The binder covers a largely helical surface of Hypoxic response protein 1, where nonpolar side chains lie between polar and charged ones. It is a 77-residue minibinder that meets this surface with its second and third helices. All structures are predictions, and every effect on binding is inferred from computed assessments of their interfaces, without measurement.

Target sequence: MKIRDVMTRDVHLARPGDTIQDVASRMARGGFGFVPVADGDRLIGTITDRDIVVRALATGAAPSATVVEFITRDAQTVLDTDDLKVVLDLMGSKQIRRAPVVDKNGRVVGVVSLGDLSTRVKEKYAGETLESISR

Starting binder: SEEDDKSFLKAFKMAIRPVKSFMKKKDDEDREDASYQLVLYMWDFLQKNAKKLSPKVVAELIRMLRKLIEELAKLQQ

Folding the sequences together gives this model.
């Protein structure tokens, strides 16, 4: 099973020039807290609700400040062709809760969470057990 | 003053509405995450509605928001 089979494809992206006000509003209204930041097709980094609070709001940034000032540039990514269990183990060992999914060209094609991956692994094993019993 | 109190209560209720549902279902780690969402919601609400609120209510919301931000920033040390 590959990451592209389980990833969230409805990605909430931001551009480097988007304002903190706009991104914060989207997070608060949409109930999400993880946003990859891309310049065209190229992933530049990521920003979270915690990053906005701690890096921008706590330091007095204006609402018009751009998200690019506060991103994590060296964010861990995964490939859409990566094996699900390998990614689960990687994210667990690095304590990463969410990661952008990129294709071979570096284009963001999805997002994956540690919780979603863990659930899909458990469902796969449970399904295989039921099929074995039913034979 | 009573009208100001009603407006403040309404504004506060609107600001925390999405987070309240989220916090009811979560353990301690998820409650910390919900606090960041609460800050963003209150901040967004304030940016969009400050002109519609009395200056006294706006000042109180700003004071509450700054206190929460400061407490969350301390947890990162």
């Amino acid at each position: 099973m590959k990451i592209r089979d389980v990833m969230t494809r409805d990605v909430h992206l931001a551009r480097p020039g988007d304002t903190i006000q706009d991104v914060a509003s989207r997070m608060a209204r949409g109930g999400f807290g993880f946003v990859p930041v891309a310049d065209g097709d190229r992933l530049i980094g990521t920003i979270t609700d915690r990053d906005i609070v701690v890096r921008a709001l706590a330091t007095g940034a204006a609402p018009s400040a751009t998200v690019v000032e506060f991103i994590t540039r060296d964010a861990q990514t995964v490939l859409d062709t990566d094996d699900l269990k390998v990614v689960l183990d990687l994210m667990g060992s690095k304590q990463i809760r969410r990661a952008p999914v990129v294709d071979k060209n570096g284009r963001v094609v999805g997002v994956v969470s540690l919780g979603d991956l863990s659930t899909r692994v458990k469902e796969k094993y449970a399904g295989e057990t039921l099929e074995s019993i039913s034979r | 003053s009573e009208e100001d109190d009603k407006s403040f209560l309404k504004a506060f209720k609107m600001a925390i509405r999405p987070v309240k549902s989220f916090m009811k279902k979560k353990d301690d780690e998820d409650r910390e995450d919900a606090s960041y969402q609460l800050v963003l919601y209150m901040w967004d609400f304030l940016q969009k509605n400050a002109k519609k609120l009395s200056p006294k209510v706006v000042a109180e919301l700003i004071r509450m928001l700054r206190k929460l931000i400061e407490e969350l920033a301390k947890l990162q040390q």

On the target, A24, M27, A28, I52, V53, V54, L57, A58 and P63 form the nonpolar ground, bordered by Q21, S25, D49, R50 and R97. Mutations always refer to the binder. Each mutant is made from the current lead, initially the starting design, and compared with it.

## Mutant 1

Y36W, Y41F, D44E and I69M are introduced together. Y36 rests against target D49, R50 and V53, Y41 against A28, and I69 against L57 and A58, while D44 hydrogen-bonds to S25. The combination is predicted to diminish binding greatly. No reliable complex emerges, so although the larger tryptophan may crowd its site, no single mutation can be blamed.

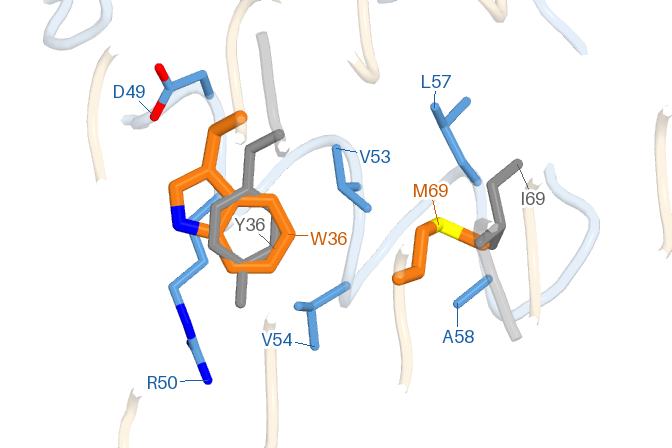
Y36W and I69M beside target D49, R50, V53, L57 and A58, with old side chains gray, new ones orange and target residues blue. Each close-up shows one of several predicted models, with close polar atoms joined by dashes; a bond that most other predictions lack is treated as absent in the text.

## Mutant 2

W43N replaces a ring that spans target I20, Q21, A24, L57 and P63, and K48Y replaces a hydrogen-bond donor to target S25. This mutant scores far below the current lead, and its placement is uncertain. A small, polar asparagine probably cannot cover the ground that tryptophan does, though K48Y may contribute.

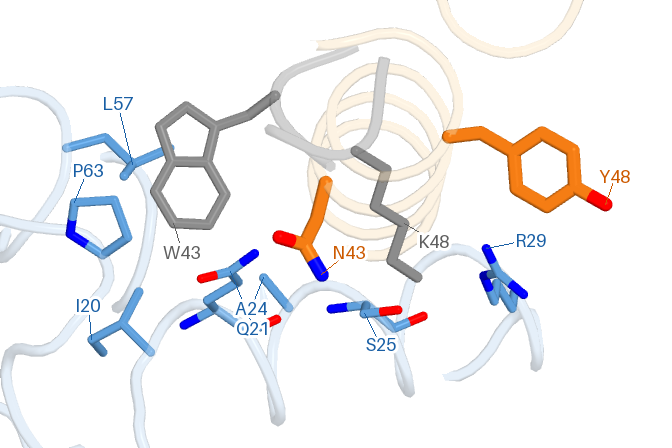
W43N and K48Y laid onto the earlier pose, near target Q21, A24, S25, L57 and P63.

## Mutant 3

Y36F, Q37R, L40I and D44A all lie in helix 2. Besides the contacts of Y36 and D44, they affect Q37, which hydrogen-bonds to target D49 and the F32 backbone, and L40, which sits among target A24, M27, D49, I52 and V53. Predicted binding is essentially unchanged, and the lead is retained.

F36 meets target R50, V53 and V54, I40 keeps leucine's neighbours, and A44 only grazes the surface. R37 forms a salt bridge with target D49 but approaches the like-charged R98, effects that may cancel.

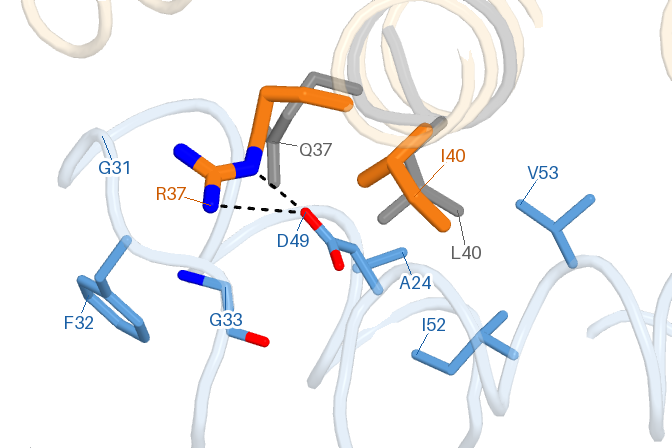
L40I and Q37R near target A24, F32, D49, I52 and V53.

## Mutant 4

Y36E, Y41M, W43T and K48Y alter the aromatic residues facing target V53, A28 and L57, along with the lysine bonded to S25. A large loss of binding is predicted, with no dependable pose. Removing so much aromatic surface plausibly leaves the nonpolar patch poorly covered.

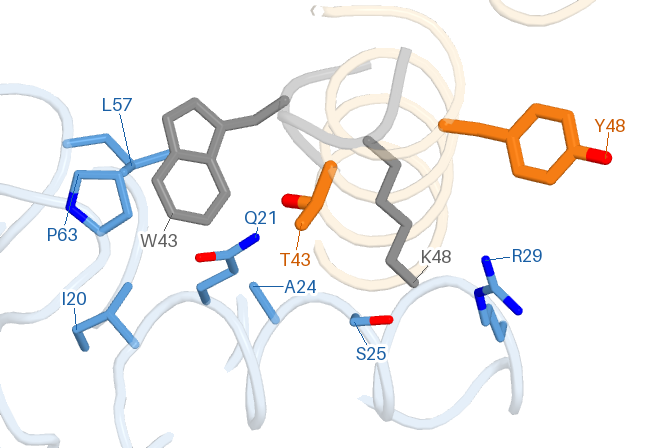
W43T and K48Y laid onto the earlier pose, near target Q21, A24, S25, L57 and P63.

## Mutant 5

D33A changes the salt-bridge partner of target R97, and L40M the leucine at the centre of the site. The pair scores below the current lead. A33 makes no lasting contact, while M40 reaches target A28 but loses M27 and V53. Either the missing charge pair or a poorer fit of the unbranched methionine could be responsible.

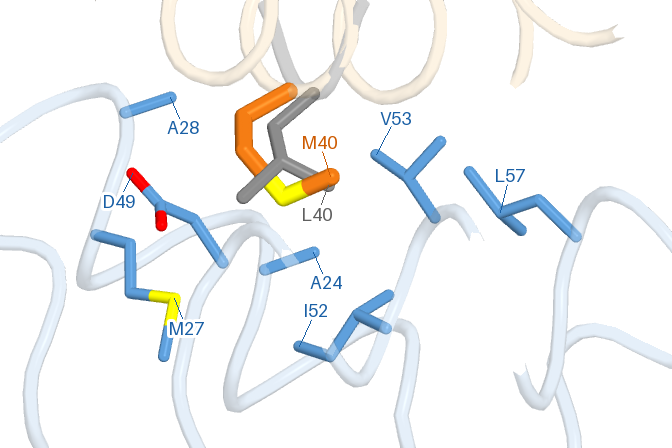
L40M among target A24, M27, A28, D49, I52 and V53.

## Mutant 6

Y36P, I69N and Q76P replace residues lying against target V53, L57 and V54, respectively; Q76 also hydrogen-bonds to target R50. Binding is predicted to diminish sharply, and the complex cannot be modelled with confidence. Proline lacks the backbone NH that a helix uses for hydrogen bonding, so both interface helices may be disturbed, while asparagine is a poor match for nonpolar neighbours.

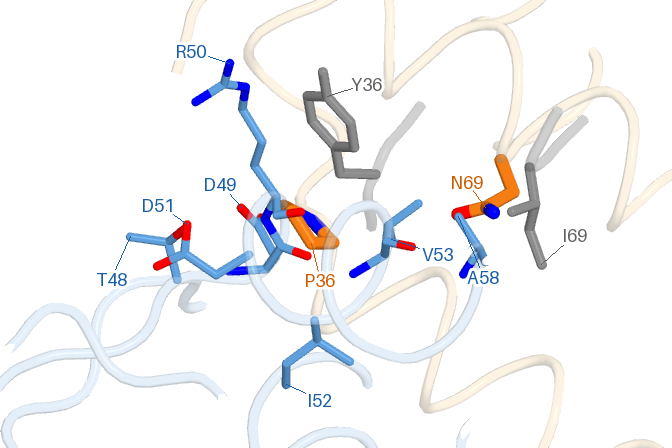
Y36P and I69N laid onto the earlier pose, near target D49, R50, V53 and A58.

## Mutant 7

P18R changes a helix 1 residue with no regular target contact, and Y36F removes the hydroxyl from the ring beside target D49, R50 and V53. Together they are predicted to boost binding, and both are carried forward.

F36 keeps the same neighbours and R18 stays off the interface, so the contacts do not explain the gain. Replacing proline may steady helix 1, but neither mutation is tested alone.

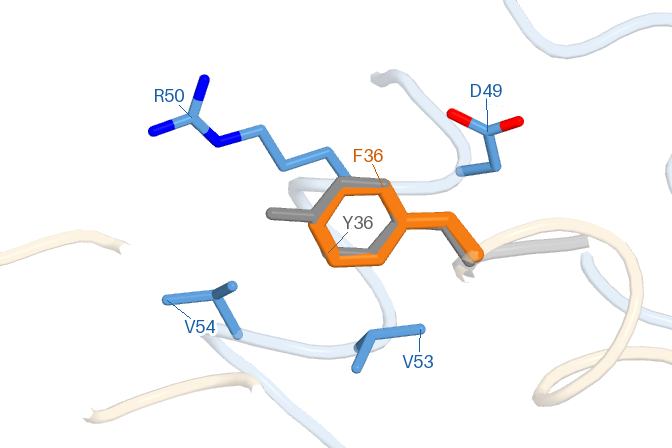
Y36F beside target D49, R50, V53 and V54.

## Mutant 8

L40I, D44A and I69V affect the central leucine, the aspartate that bonds to target S25 and now also pairs with R29, and the isoleucine against target L57 and A58. The mutant scores level with the current lead and is set aside.

I40 loses target M27, V69 adds V53, and A44 makes only glancing contact. The hydrogen bonds of binder Q37 and K48 also disappear, which suggests that these polar links matter less than nonpolar coverage.

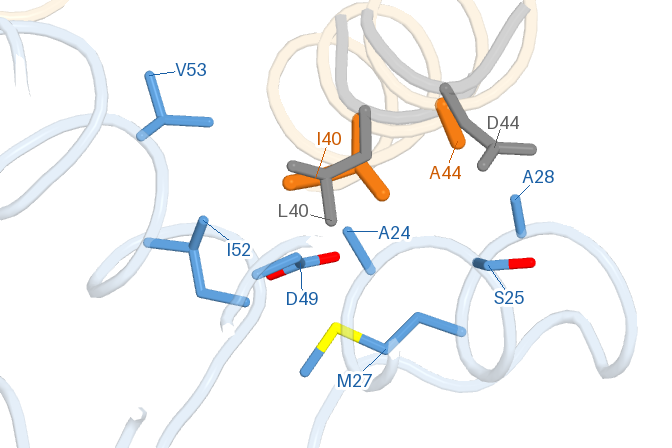
L40I and D44A near target A24, S25, A28, D49, I52 and V53.

## Mutant 9

F36E replaces the ring against target D49, R50 and V53, and Q37F the amide bonded to target D49 and F32. The result scores far below the current lead and has no trustworthy pose. Glutamate might seem a partner for target R50, but it would also bring negative charge near D49 and cover V53 poorly. The bulk of F37 may add to the problem.

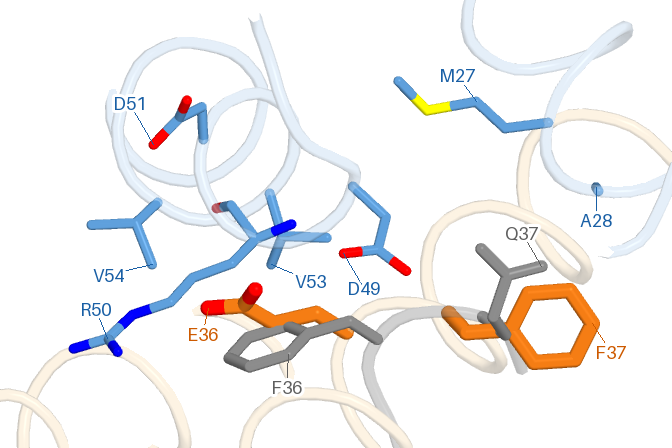
Q37F and F36E laid onto the earlier pose, near target M27, D49, R50 and V53.

## Mutant 10

S21A, E32M and W43F change a serine away from the interface, a glutamate that brushes target R50, and the tryptophan spanning target I20, Q21, A24, L57 and P63. Scoring above the current lead, this mutant takes its place.

F43 retains target A24, L57 and P63, so the smaller ring appears sufficient. Binder A21 and M32 have no consistent target contact. Both are good helix formers, which might help, but the contacts leave the gain unexplained.

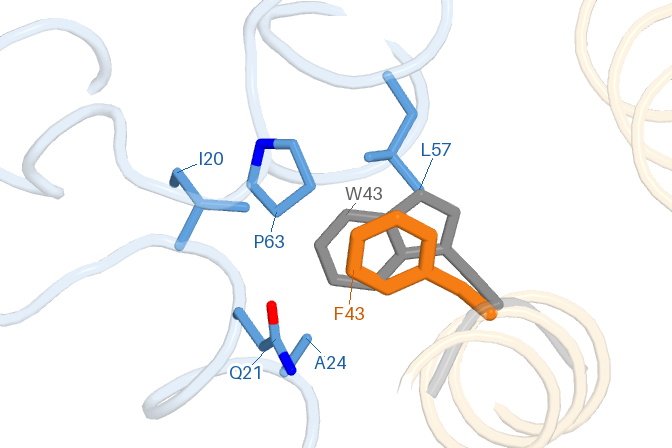
W43F beside target I20, Q21, A24, L57 and P63.

## Mutant 11

D4L lies away from the target, whereas Q76D changes the glutamine that hydrogen-bonds to target R50 and touches V54. Predicted binding stays about the same, and neither is kept. L4 remains clear of the target, and D76 forms a salt bridge with R50. At the edge of the site, where water competes, that may be worth little more than the original hydrogen bond.

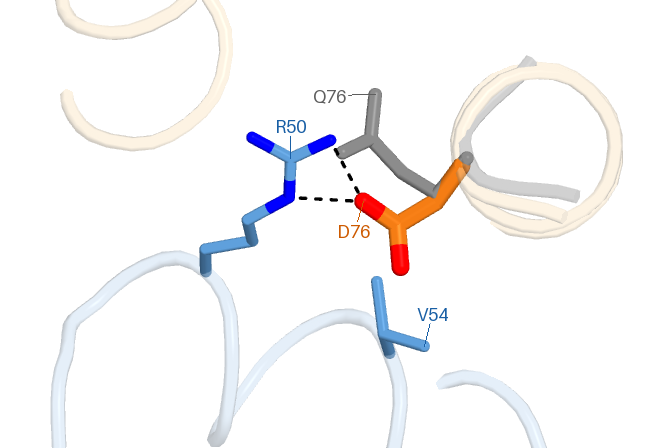
Q76D beside target R50 and V54.

## Mutant 12

F36E and L40N replace residues flanking target V53, while D44L and K48E replace residues contacting target S25 and R29. The set is predicted to diminish binding severely, and no convincing complex forms in the model. Polar groups at binder positions 36 and 40 would have to shed water against a partly nonpolar surface, a likely cause, though the other mutations cannot be excluded.

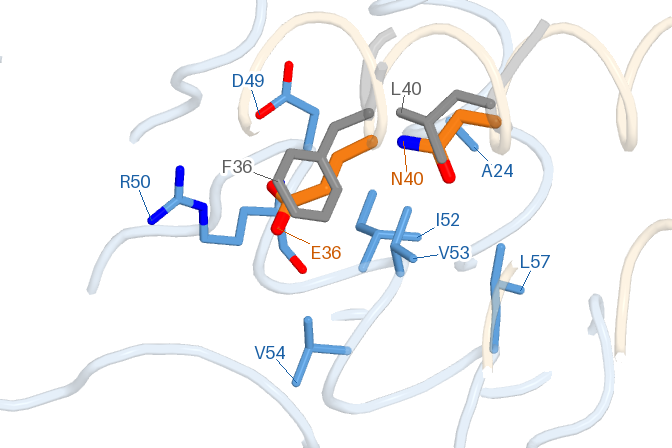
L40N and F36E laid onto the earlier pose, near target A24, D49, R50, I52 and V53.

## Mutant 13

F36M, Y41W and F43H change the rings against target V53, A28 and L57, and A73K changes an alanine that skims target V54 and A58. This mutant falls far below the current lead in score.

The binder shifts, leaving M36, H43 and K73 without stable contacts and W41 only lightly engaged. Binder E29 loses a salt bridge to target R97, L40 leaves A24, and Q76 loses its hydrogen bond to R50. The two phenylalanines may have been holding helix 2 in register.

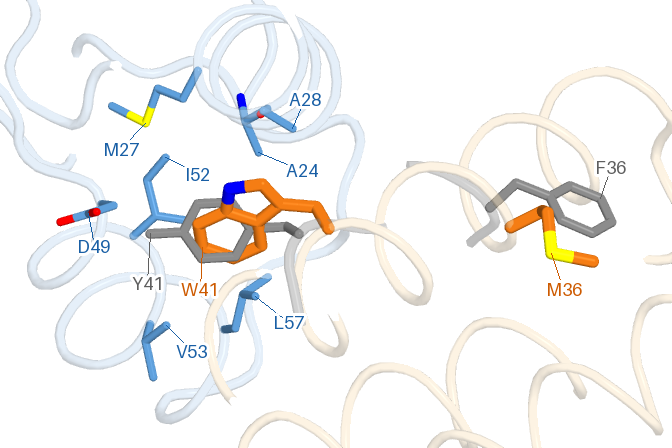
F36M and Y41W, with the old binder laid onto the new pose, near target A28, D49, V53 and L57.

## Mutant 14

S35A and I62E alter residues off the interface, L40I the central leucine, and A73V the alanine near target V54 and A58. The combination is predicted to boost binding and becomes the current lead.

V73 now sits firmly against target V54, and I40 keeps A24, D49, I52 and V53. Binder D44 gains target A28 and I69 gains V53, while F36 leaves D49 and Q37 loses its hydrogen bonds. L40I has also appeared in neutral mutants, so the added bulk of V73 is a plausible contributor, although A35 and E62 could act indirectly.

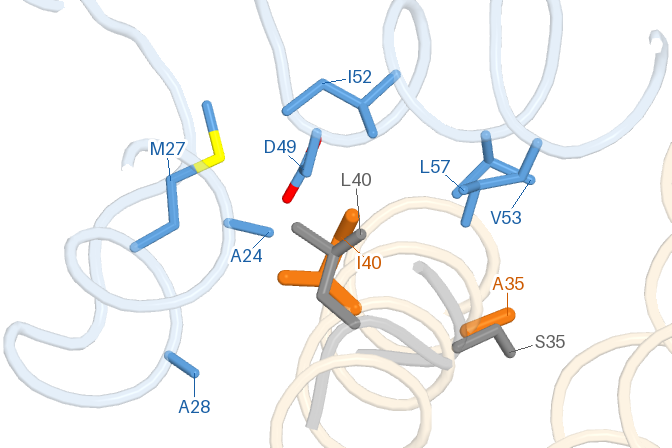
L40I and S35A, with target A24, M27, D49, I52 and V53 drawn.

## Mutant 15

I40Q replaces the isoleucine against target A24, D49, I52 and V53, while D44N and K48R replace the hydrogen-bond partners of target S25. Binding is predicted to diminish drastically, with no reliable pose. Since D44N and K48R are chemically modest changes, burying an amide at position 40 is the likeliest cause.

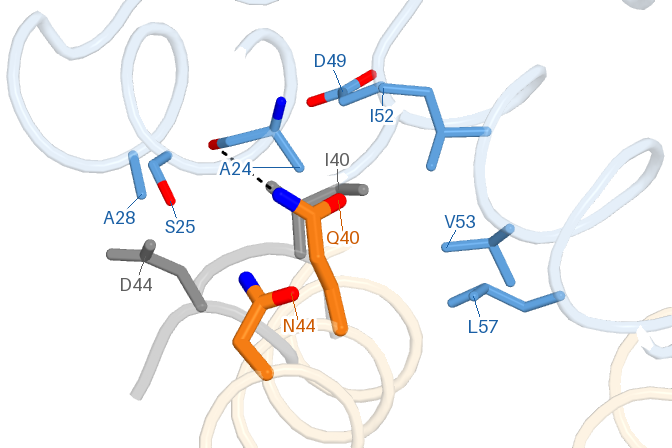
I40Q and D44N near target A24, S25, D49, I52 and V53.

## Mutant 16

D33M, F36M, Q37P and I40V change the partner of target R97, the ring over R50, V53 and V54, a glutamine now just brushing D49, and the central isoleucine. The mutant scores below the current lead.

The salt bridge is gone, V40 no longer reaches target I52 or V53, and both M36 and V73 lose V54. New contacts, including P37 with target D49 and M32 with R50, apparently do not compensate. Proline may also strain helix 2.

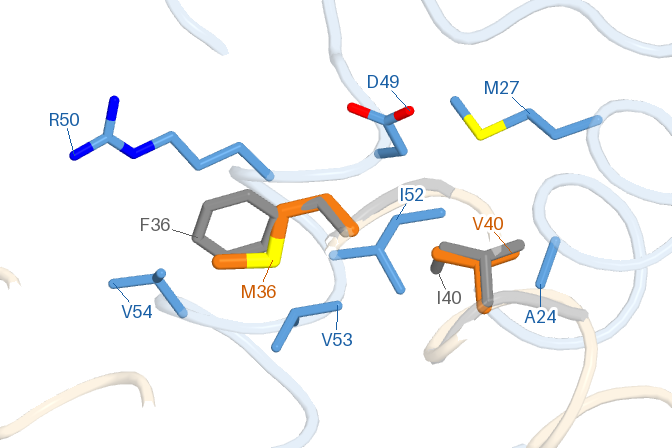
I40V and F36M near target A24, D49, R50, I52, V53 and V54.

## Mutant 17

F36L and F43Y alter the rings against target V53 and L57, Q37M the glutamine near D49, and K48E the lysine bonded to S25. These mutations are predicted to diminish binding.

M37 gains target M27, G31 and F32, and binder E48 and D44 both form salt bridges with target R29. However, L36 loses target V54 and Y43 loses P63. Coverage of those nonpolar residues may matter more than added charge pairs at the rim.

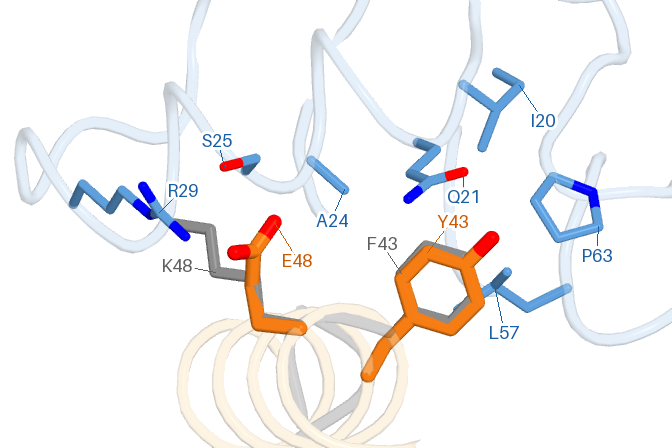
F43Y and K48E near target A24, S25, R29, L57 and P63.

## Mutant 18

F36Y restores the hydroxyl on the ring over target R50, V53 and V54, and D44Y replaces the aspartate contacting target S25 and A28. The score is comparable to that of the current lead, which stays.

Y36 keeps the same neighbours, and Y44 lies along target S25, A28 and R29, though neither it nor K48 hydrogen-bonds to S25. With alanine also tolerated, position 44 seems to accept very different sizes.

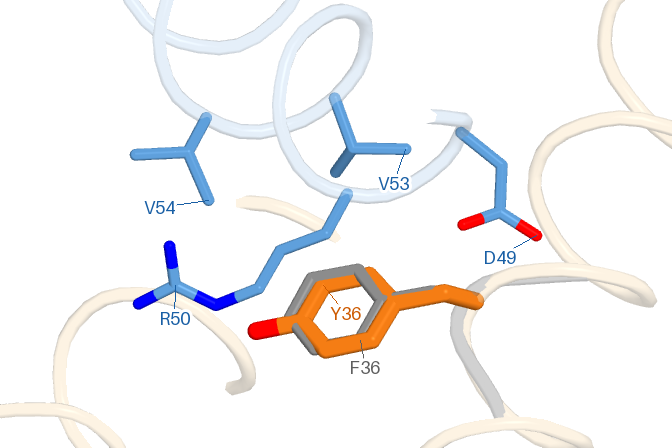
F36Y beside target D49, R50, V53 and V54.

## Mutant 19

D4L and A15R change helix 1 residues that make no sustained target contact. No appreciable change in binding is predicted, and neither is adopted. The new side chains also stay off the interface, which probably explains the indifference.

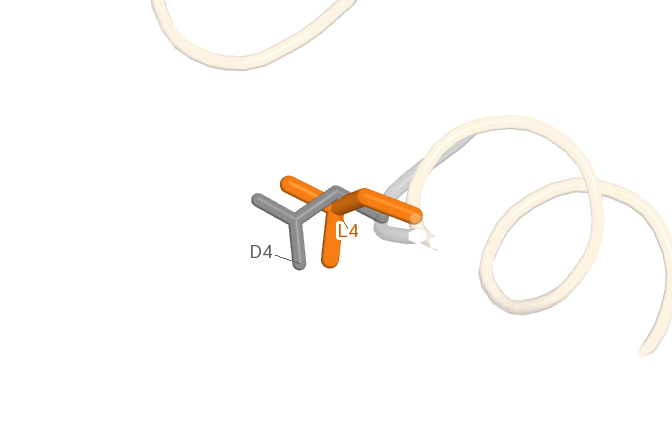
D4L, with no target residue close enough to be drawn.

The best design overall is mutant 14, which carries P18R, S21A, E32M, S35A, Y36F, L40I, W43F, I62E and A73V. It scores far above the starting design, and its interface is predicted with confidence.

Final binder: SEEDDKSFLKAFKMAIRRVKAFMKKKDDEDRMDAAFQLVIYMFDFLQKNAKKLSPKVVAELERMLRKLIEELVKLQQ

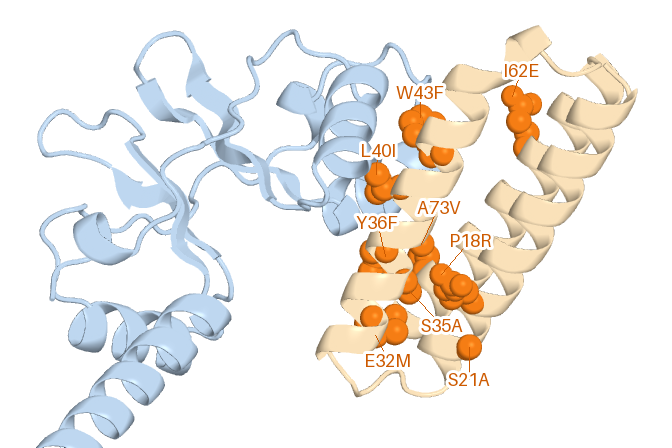
The whole final complex, with the target pale blue, the binder pale orange and side chains that differ from the start as orange spheres.

The predictions favor a nonpolar core on binder helix 2: phenylalanine or tyrosine at 36 over target R50, V53 and V54; isoleucine or leucine at 40 against A24, I52 and V53; and phenylalanine, or the original tryptophan, at 43 over A24, L57 and P63. Binder V39 also covers target V53. Helix 3 extends this surface with isoleucine or valine at 69, against target L57 and A58, and valine at 73, against V54.

Around that core, the predictions favor keeping binder D33 opposite target R97, since both mutants lacking it score lower. Glutamine or aspartate at binder position 76 suits target R50. Position 44 and the hydrogen bonds of Q37 appear more flexible, and extra salt bridges bring no evident gain. Binder K48 is a reasonable residue to retain, as its replacements occur only in lower-scoring mutants. Because mutations are always combined, these assignments remain inferences, but the models most clearly disfavor small polar or charged side chains at 36, 40 and 43, and prolines in the interface helices.